# Fitting a nanobody to a mixed surface on a Fur family regulator

A protein surface that mixes oily side chains with charged and polar groups asks two things of a binder: cover the hydrocarbon, and find partners for the polar atoms that lose their water along the way. The site considered here, on a Fur family ferric uptake regulator from Leeuwenhoekiella palythoae, is such a mixture, spread over helices, strands and loops. The binder is a nanobody of 116 residues.

All structures here are computed, and every change in binding reflects how a structure prediction model rates that variant's interface, with nothing measured.

Target sequence: MNSSEHILLNSKLRPTAMRILIFSFLRKHRQALTITDIESEFQKVSRSTVLRTIKTFEKKGLIHAIIDDSKYLKYALNDPNQPEHQNHLHLNCLSCNHTYCMYNYTLPQISIPPRYHVKTTQILVKGICDICQIK

Starting nanobody: QVQLQESGGGLVQPGGSLRLSCAASGDTFFITTSGWYRQSPGKQRELVATITGGGSTKHVYSVKGRFTISRENAKNAWYLQMNSLKPEDTGVYYCHARIIWEPDSWGQGTQVTVSS

Predicted starting complex, target first:
């Protein structure tokens, strides 16, 4: 098992206790998490510390932001074997309202006029997740 | 904590067929790539085929057209259909899973022997 400390070191991040705790929390959950979800787990951590940590993780390519129908951005792990994480397929579960990144899936081709420079494509699929289908 | 178990190996004549199965247990959500490797006696383990969660496949040249990897998401299982088997296909076949930010998971291996 790769430790969060080892992963942070390999990403050229000093593995502070806070970075280890937050990254480990992100690794434990299938669903994408909001800043509030992370704050709720770590009662002694300020929102500004969580925001800075998440921004740092995003800049280093450890996580990415997800826009779904909810009010707030959610964050999910990047696949380190997919160095261009700009094109994402996500499932929003209509039962539990969790959003999951669908790793290593091919996005459909979308024609954009050539004069526009596309930075990222996100596709949100709404359905029922595997956990909710079992319930 | 993904655990992998192979089945379906055995002895087969040249030109014959075998179907290998890999069953995954544990938390399979973070598996991004499922695959098969093989190891002939005295050689290094080599890739045979991979399949992604979305169904995209890749096969090494030496098995292309003869072997087909497939995946059954509902059962957390993937398969290697091996047709037109040759003696050089003899070896131990390992199922393999790449898991996000975790070490790869490997099965214990299943013997495939292609011999008259």
């Amino acid at each position: 098992m790769n430790s969060s400390e080892h992963i942070l070191l390999n990403s050229k991040l000093r593995p502070t206790a806070m970075r280890i705790l937050i990254f480990s929390f992100l690794r434990k959950h299938r669903q994408a998490l909001t800043i509030t979800d992370i704050e709720s787990e770590f009662q002694k951590v300020s929102r500004s510390t969580v925001l800075r940590t998440i921004k740092t993780f995003e800049k280093k390519g450890l996580i990415h932001a997800i826009i779904d129908d909810s009010k707030y951005l959610k964050y999910a792990l990047n696949d380190p074997n997919q160095p261009e994480h700009q094109n994402h397929l996500h499932l929003n579960c209509l039962s539990c309202n969790h959003t999951y990144c669908m790793y290593n899936y091919t996005l459909p081709q979308i024609s954009i006029p050539p004069r526009y420079h596309v930075k990222t494509t996100q596709i949100l699929v709404k359905g029922i997740c595997d956990i909710c289908q079992i319930k | 904590q993904v655990q992998l178990q192979e089945s379906g190996g055995g002895l087969v004549q040249p030109g014959g067929s075998l179907r290998l199965s890999c069953a995954a247990s544990g938390d399979t959500f973070f598996i991004t790539t499922s695959g098969w490797y093989r190891q002939s006696p005295g050689k290094q383990r080599e890739l045979v085929a991979t399949i992604t969660g979305g169904g995209s496949t890749k096969h090494v040249y030496s098995v292309k057209g003869r072997f087909t990897i497939s995946r059954e998401n509902a059962k957390n299982a993937w398969y290697l259909q091996m047709n037109s088997l040759k003696p050089e296909d003899t070896g131990v076949y390992y199922c393999h899973a790449r898991i996000i930010w975790e070490p790869d998971s490997w099965g214990q291996g299943t013997q495939v022997t292609v011999s008259s």

Residues are numbered sequentially along each chain, without an antibody numbering scheme. The nanobody meets the target through its three variable loops, CDR1, CDR2 and CDR3. Mutations always refer to the nanobody, and each round is compared with the parent, the best design up to that point.

## Round 1: F30L

F30, in CDR1, rests against the target's H29, L77 and Y103. With leucine in its place, predicted binding is weaker, and the starting design remains the parent. The variant cannot be placed on the target with confidence. Leucine is still hydrophobic, so the likely deficit is the reach and flat face of an aromatic ring.

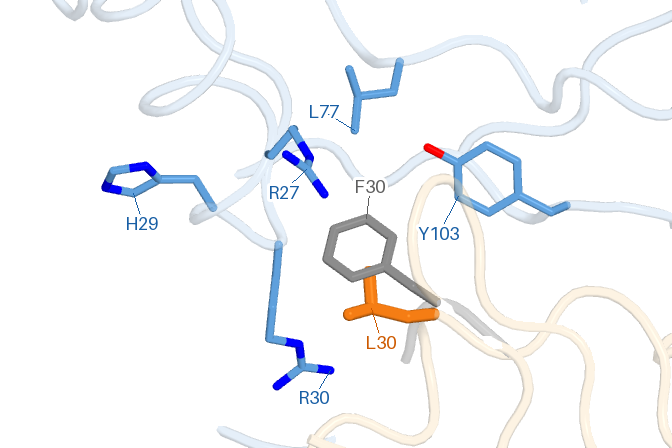
F30L near target R27, H29, R30, L77 and Y103, with the old side chain in gray, the new one in orange and target residues in blue. These views use one predicted model apiece and draw its polar contacts as dashes; the description keeps to bonds found in a majority of the models.

## Round 2: F30P and R98L

Proline replaces the same phenylalanine, while leucine replaces R98, a CDR3 residue that only grazes target N81. The pair scores below the parent and is dropped. No reliable pose emerges. Losing the ring is a plausible cause, given round 1, but the two mutations cannot be separated.

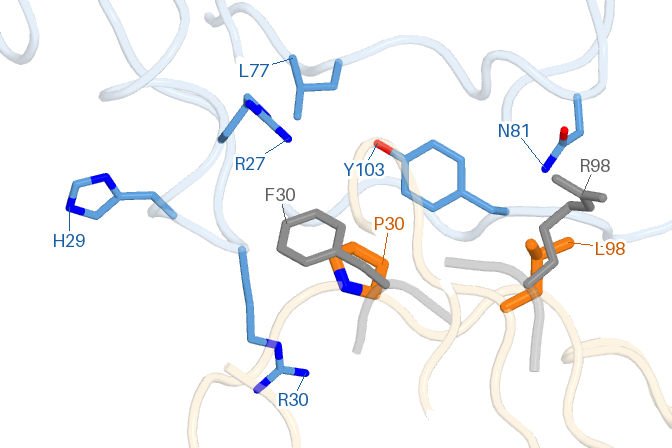
F30P and R98L with target R27, H29, R30, L77, N81 and Y103.

## Round 3: R98V

Here R98, with its marginal contact to target N81, alone becomes valine. Predicted binding is about the same, and the parent stays. Valine brushes N81 much as arginine does, which suggests that neither the long side chain nor its positive charge is essential.

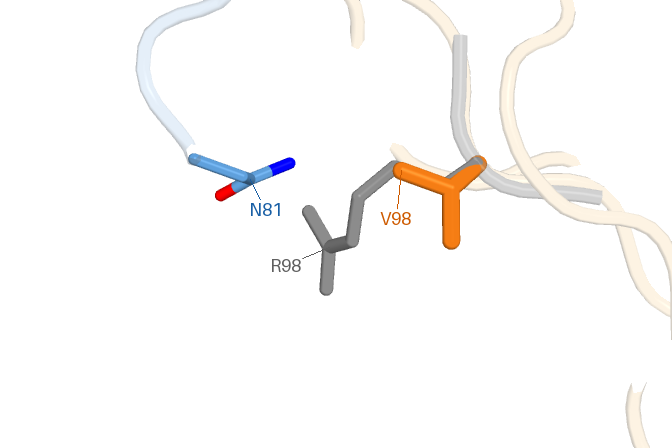
R98V beside target N81.

## Round 4: R98D

Aspartate now reverses the charge of this arginine next to target N81. The variant is predicted to bind worse and is set aside. Its placement is uncertain, and so faint an original contact does not explain the loss. Since valine is tolerated, the trouble may lie in introducing a negative charge.

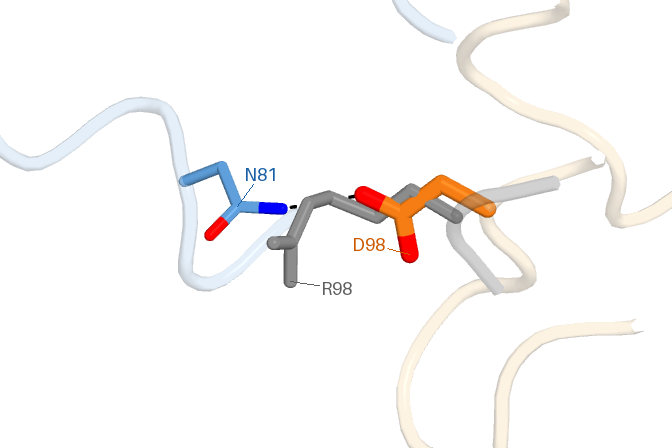
R98D beside target N81.

## Round 5: T52S

T52, in CDR2, lies against target N104, and serine keeps its hydroxyl while removing a methyl group. The variant scores level with the parent, which is retained. Serine makes only glancing contact with N104, so the packing that threonine supplies seems to count for little.

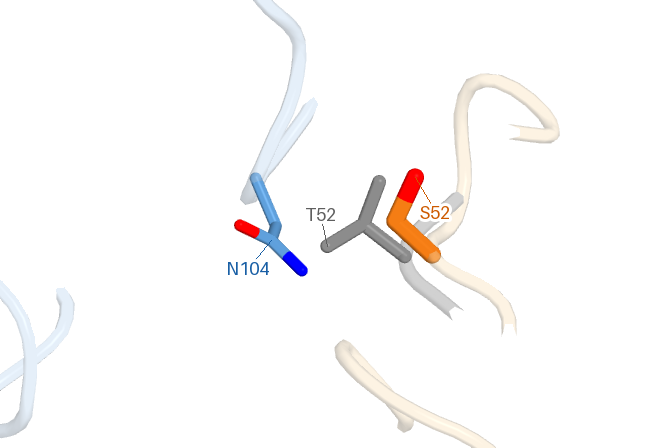
T52S beside target N104.

## Round 6: I100L and E102D

Both mutations fall in CDR3. I100 sits against target L77, D79 and Y103, while E102 touches target M1 and forms a salt bridge with target R27. Together, leucine and aspartate make predicted binding stronger, and this variant becomes the parent.

L100 keeps the same neighbors. D102 retains the salt bridge and adds a hydrogen bond to the backbone of target N2, although the nanobody's F30 loses contact with target L77 and Y103. The shorter acid may be better placed between its two polar partners, but neither mutation can be credited separately.

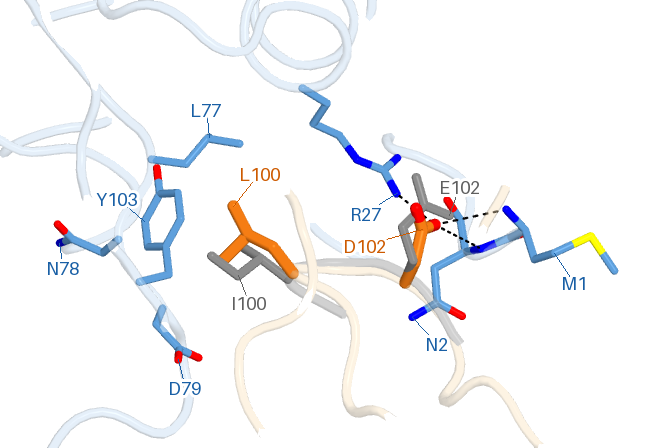
I100L and E102D with target M1, N2, R27, L77, N78, D79 and Y103.

## Round 7: F29Y

The ring of F29, in CDR1, contacts target R30, Y100 and Y103, and tyrosine adds a hydroxyl to it. Predicted binding is essentially unchanged, so the mutation is not adopted. Y29 preserves the packing and hydrogen bonds to the backbone of target R30 and C101. Those bonds may only repay the cost of taking the hydroxyl out of water.

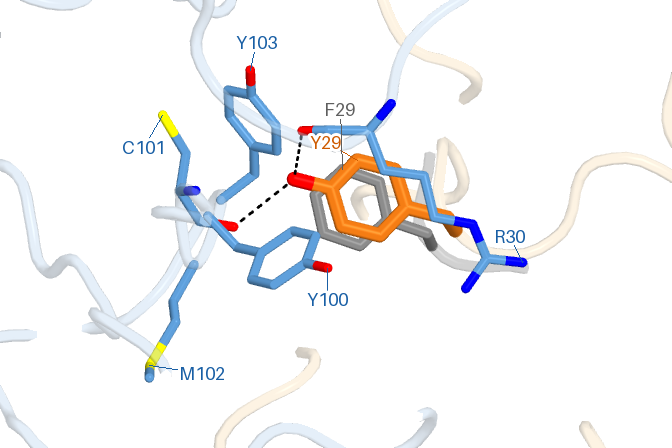
F29Y with target R30, Y100, C101, M102 and Y103.

## Round 8: P103Y

The nanobody's P103, in CDR3, leans on target M1 and N2. A tyrosine here scores about even with the parent and is not kept. It touches the same two residues, while the salt bridge from D102 to target R27 disappears. Either that bridge is dispensable in this setting or the larger ring compensates for it.

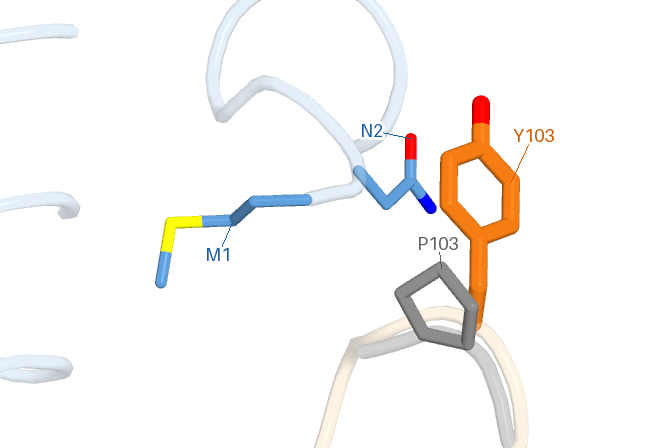
P103Y with target M1 and N2.

## Round 9: F30A and W101I

In this parent, F30 touches only target R30. W101, in CDR3, is surrounded by target I7, F23, L62, L77 and P80, and hydrogen bonds to target R27 and N78. With alanine and isoleucine in their places, the variant scores far below the parent and is discarded.

No dependable pose is found. Isoleucine has neither the breadth of tryptophan nor its ring NH, which makes it a likely cause, though alanine also removes a ring.

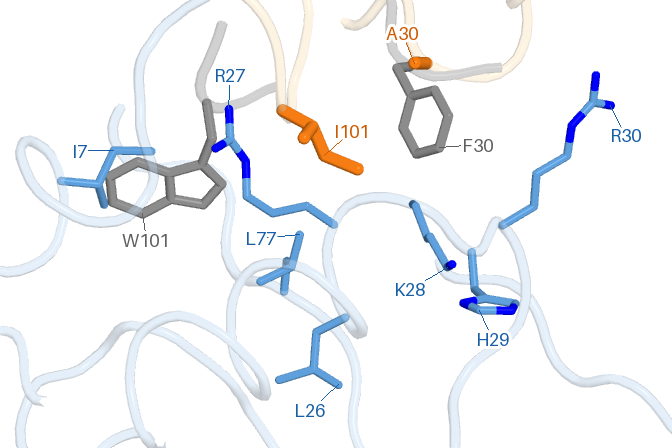
F30A and W101I, overlaid on the parent's pose, with target I7, L26, R27, K28, H29, R30 and L77.

## Round 10: F30W

F30, still touching just target R30, is enlarged to tryptophan. This variant is predicted to bind better and takes over as the parent.

W30 spans target R27, H29, R30, L77 and Y103, recovering the contacts lost in round 6. Elsewhere, the nanobody's D27 regains a salt bridge with target R30, and the W101 backbone gains a hydrogen bond to target N2. The broad indole probably suits a patch where arginine, histidine and tyrosine all offer flat surfaces, consistent with leucine's poorer showing.

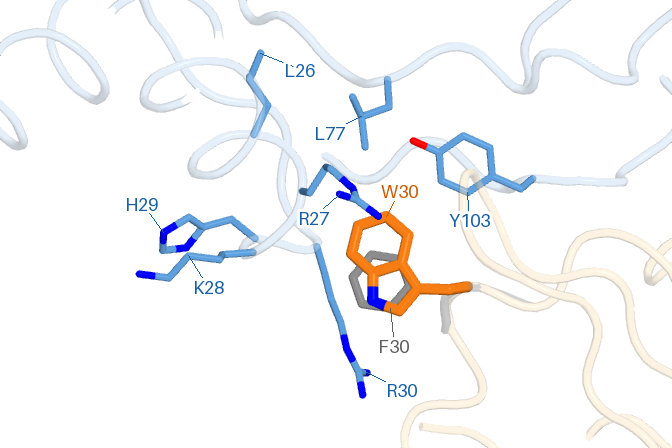
F30W with target L26, R27, K28, H29, R30, L77 and Y103.

## Round 11: W101K and P103L

Lysine replaces W101 among target I7, F23, L62, L77 and P80, and leucine replaces P103 beside target M1 and N2. Predicted binding is much weaker, and the parent stands. The complex cannot be modelled with confidence. Because nanobody position 103 tolerates tyrosine, suspicion falls on the lysine, which would bring a charge into hydrophobic surroundings, but it is not tested alone.

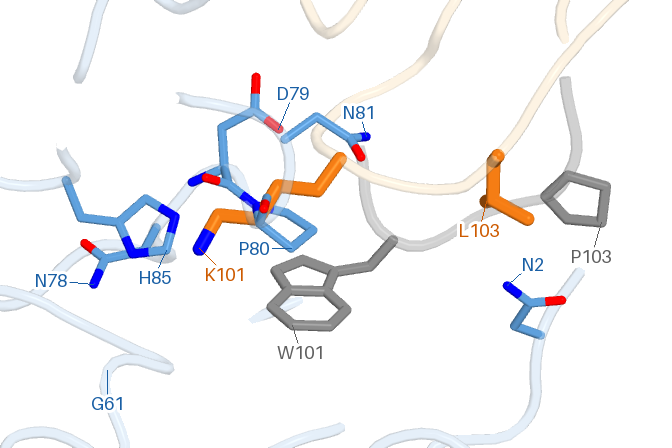
W101K and P103L, overlaid on the parent's pose, with target N2, G61, N78, D79, P80, N81 and H85.

## Round 12: L100G

Glycine removes the side chain with which L100 covers target L77, D79 and Y103. The variant is predicted to bind far worse and is rejected.

G100 merely skims target P80 and N81. The nanobody's F29 loses target Y100 and its W30 loses target R27, and new hydrogen bonds from T32, G53 and N73 do not make up the difference. The leucine probably both fills space and steadies the neighboring loops.

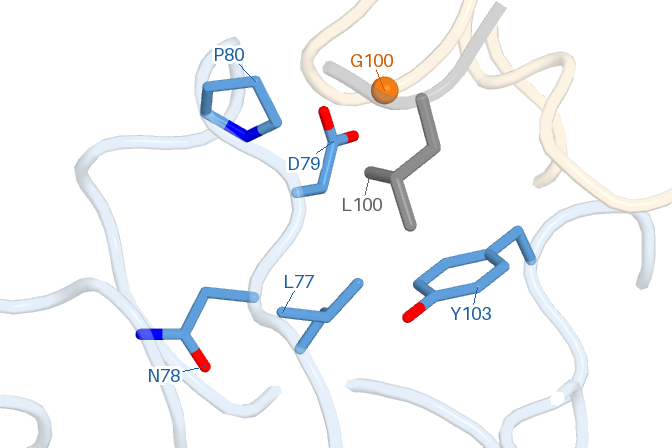
L100G with target L77, N78, D79, P80 and Y103.

## Round 13: F29Y and T33K

Tyrosine again replaces F29 against target R30, Y100 and Y103, now with lysine for T33, a CDR1 residue in only slight contact with target N104. The combination scores above the parent, and both mutations are carried forward.

Y29 again bonds to the backbone of target R30 and C101, while K33 hardly reaches N104. The contacts leave the gain unexplained, since the same tyrosine bonds are neutral in round 7. The lysine may contribute, or tyrosine may work better next to W30.

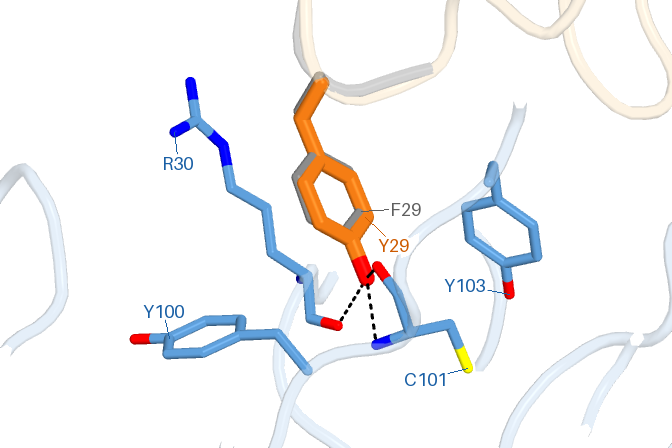
F29Y with target R30, Y100, C101 and Y103.

## Round 14: G53S and D102F

G53, in CDR2, uses its backbone to hydrogen bond with target N104 and Y105. D102 touches target M1, bonds to the N2 backbone and pairs with R27. Changing them to serine and phenylalanine leaves predicted binding far weaker, so the parent is kept.

S53 simply rests on target Y105 and F102 on target R27, with the polar bonds gone at both positions. The nanobody's W101 and P103 also lose hold of target N2. Either mutation could be responsible, as each appears to trade directional bonds for simple contact.

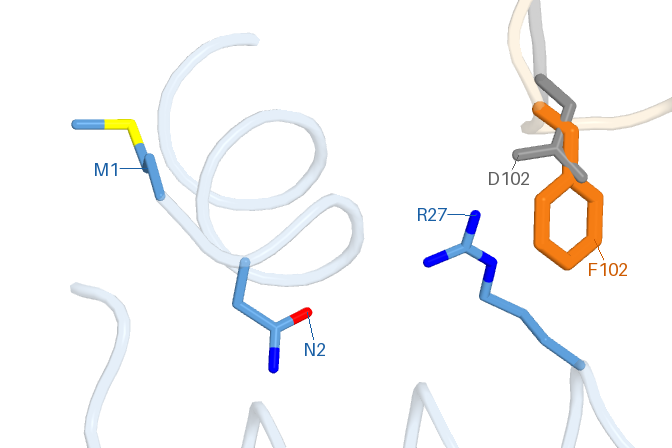
D102F with target M1, N2 and R27.

## Round 15: S34T

S34, in CDR1, is scarcely in contact with target N104. Threonine there is predicted to bind better, giving a new parent. T34 hydrogen bonds to N104, while a bond from the nanobody's N73 to target Y105 is lost. The added methyl group may hold the hydroxyl in a useful orientation.

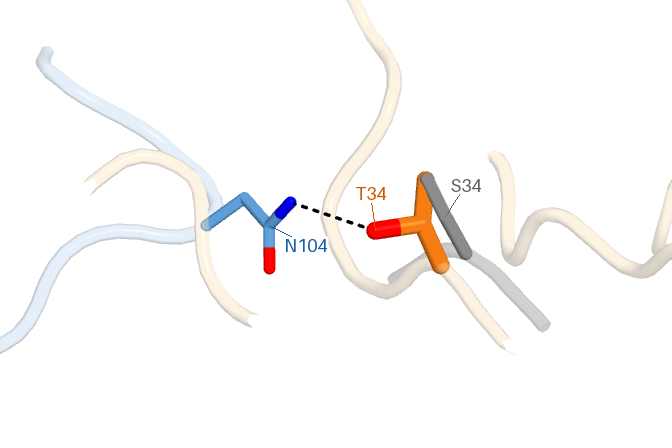
S34T beside target N104.

## Round 16: Y29F and W30G

Y29, which bonds to the backbone of target R30 and C101, reverts to phenylalanine. Glycine replaces W30, which covers target R27, H29, R30, L77 and Y103. The variant scores far below the parent and is not retained. It has no trustworthy pose. Phenylalanine at position 29 serves in earlier parents, so the missing tryptophan is the likelier cause.

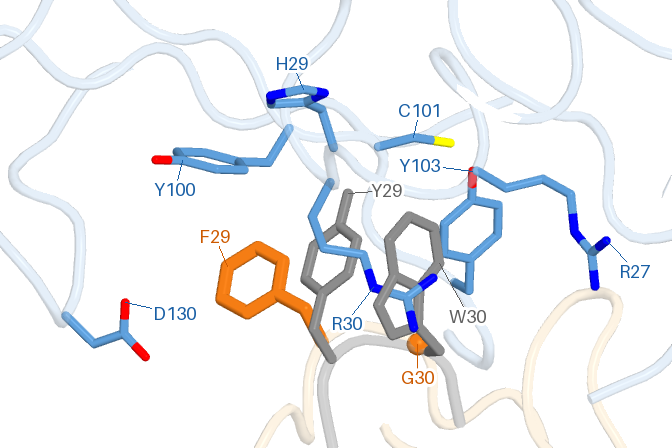
Y29F and W30G with target R27, H29, R30, Y100, C101, Y103 and D130.

## The resulting design

The best design is the round 15 variant, carrying F29Y, F30W, T33K, S34T, I100L and E102D. It is predicted to bind far better than the starting nanobody, and its interface is modelled with confidence.

Final nanobody: QVQLQESGGGLVQPGGSLRLSCAASGDTYWITKTGWYRQSPGKQRELVATITGGGSTKHVYSVKGRFTISRENAKNAWYLQMNSLKPEDTGVYYCHARILWDPDSWGQGTQVTVSS

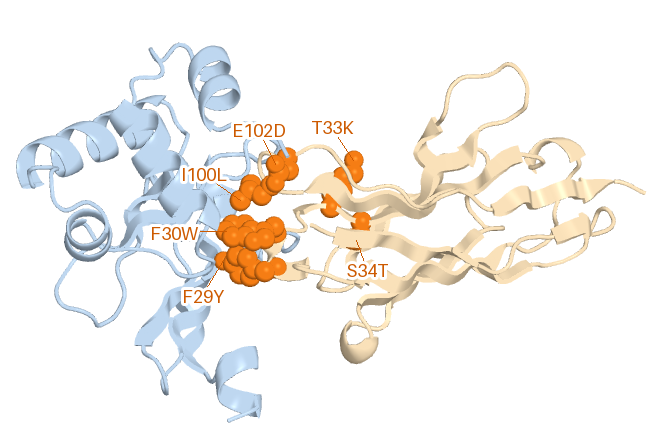
The final complex, with the target in pale blue, the nanobody in pale orange and the side chains that differ from the start as orange spheres.

## What the target asks of a binder

The predictions favor a hydrophobic core built from three nanobody positions. Position 30 prefers a large aromatic, with tryptophan the best of those tried, across target R27, H29, R30, L77 and Y103. Position 100 suits leucine or isoleucine over target L77, D79 and Y103. W101 occupies the patch formed by target I7, F23, L62, L77 and P80, although its importance is inferred from contacts and paired mutations.

Around this core, the favored design has an aromatic at 29, threonine at 34 bonding to target N104, glycine at 53 bonding to target N104 and Y105, and aspartate at 102 between target N2 and R27. Nanobody positions 52, 98 and 103 each accept at least one substitute without predicted gain.

The predictions argue against shrinking positions 30 or 100, placing an acid at 98, and, less certainly, replacing W101 or giving up the polar bonds at 53 and 102.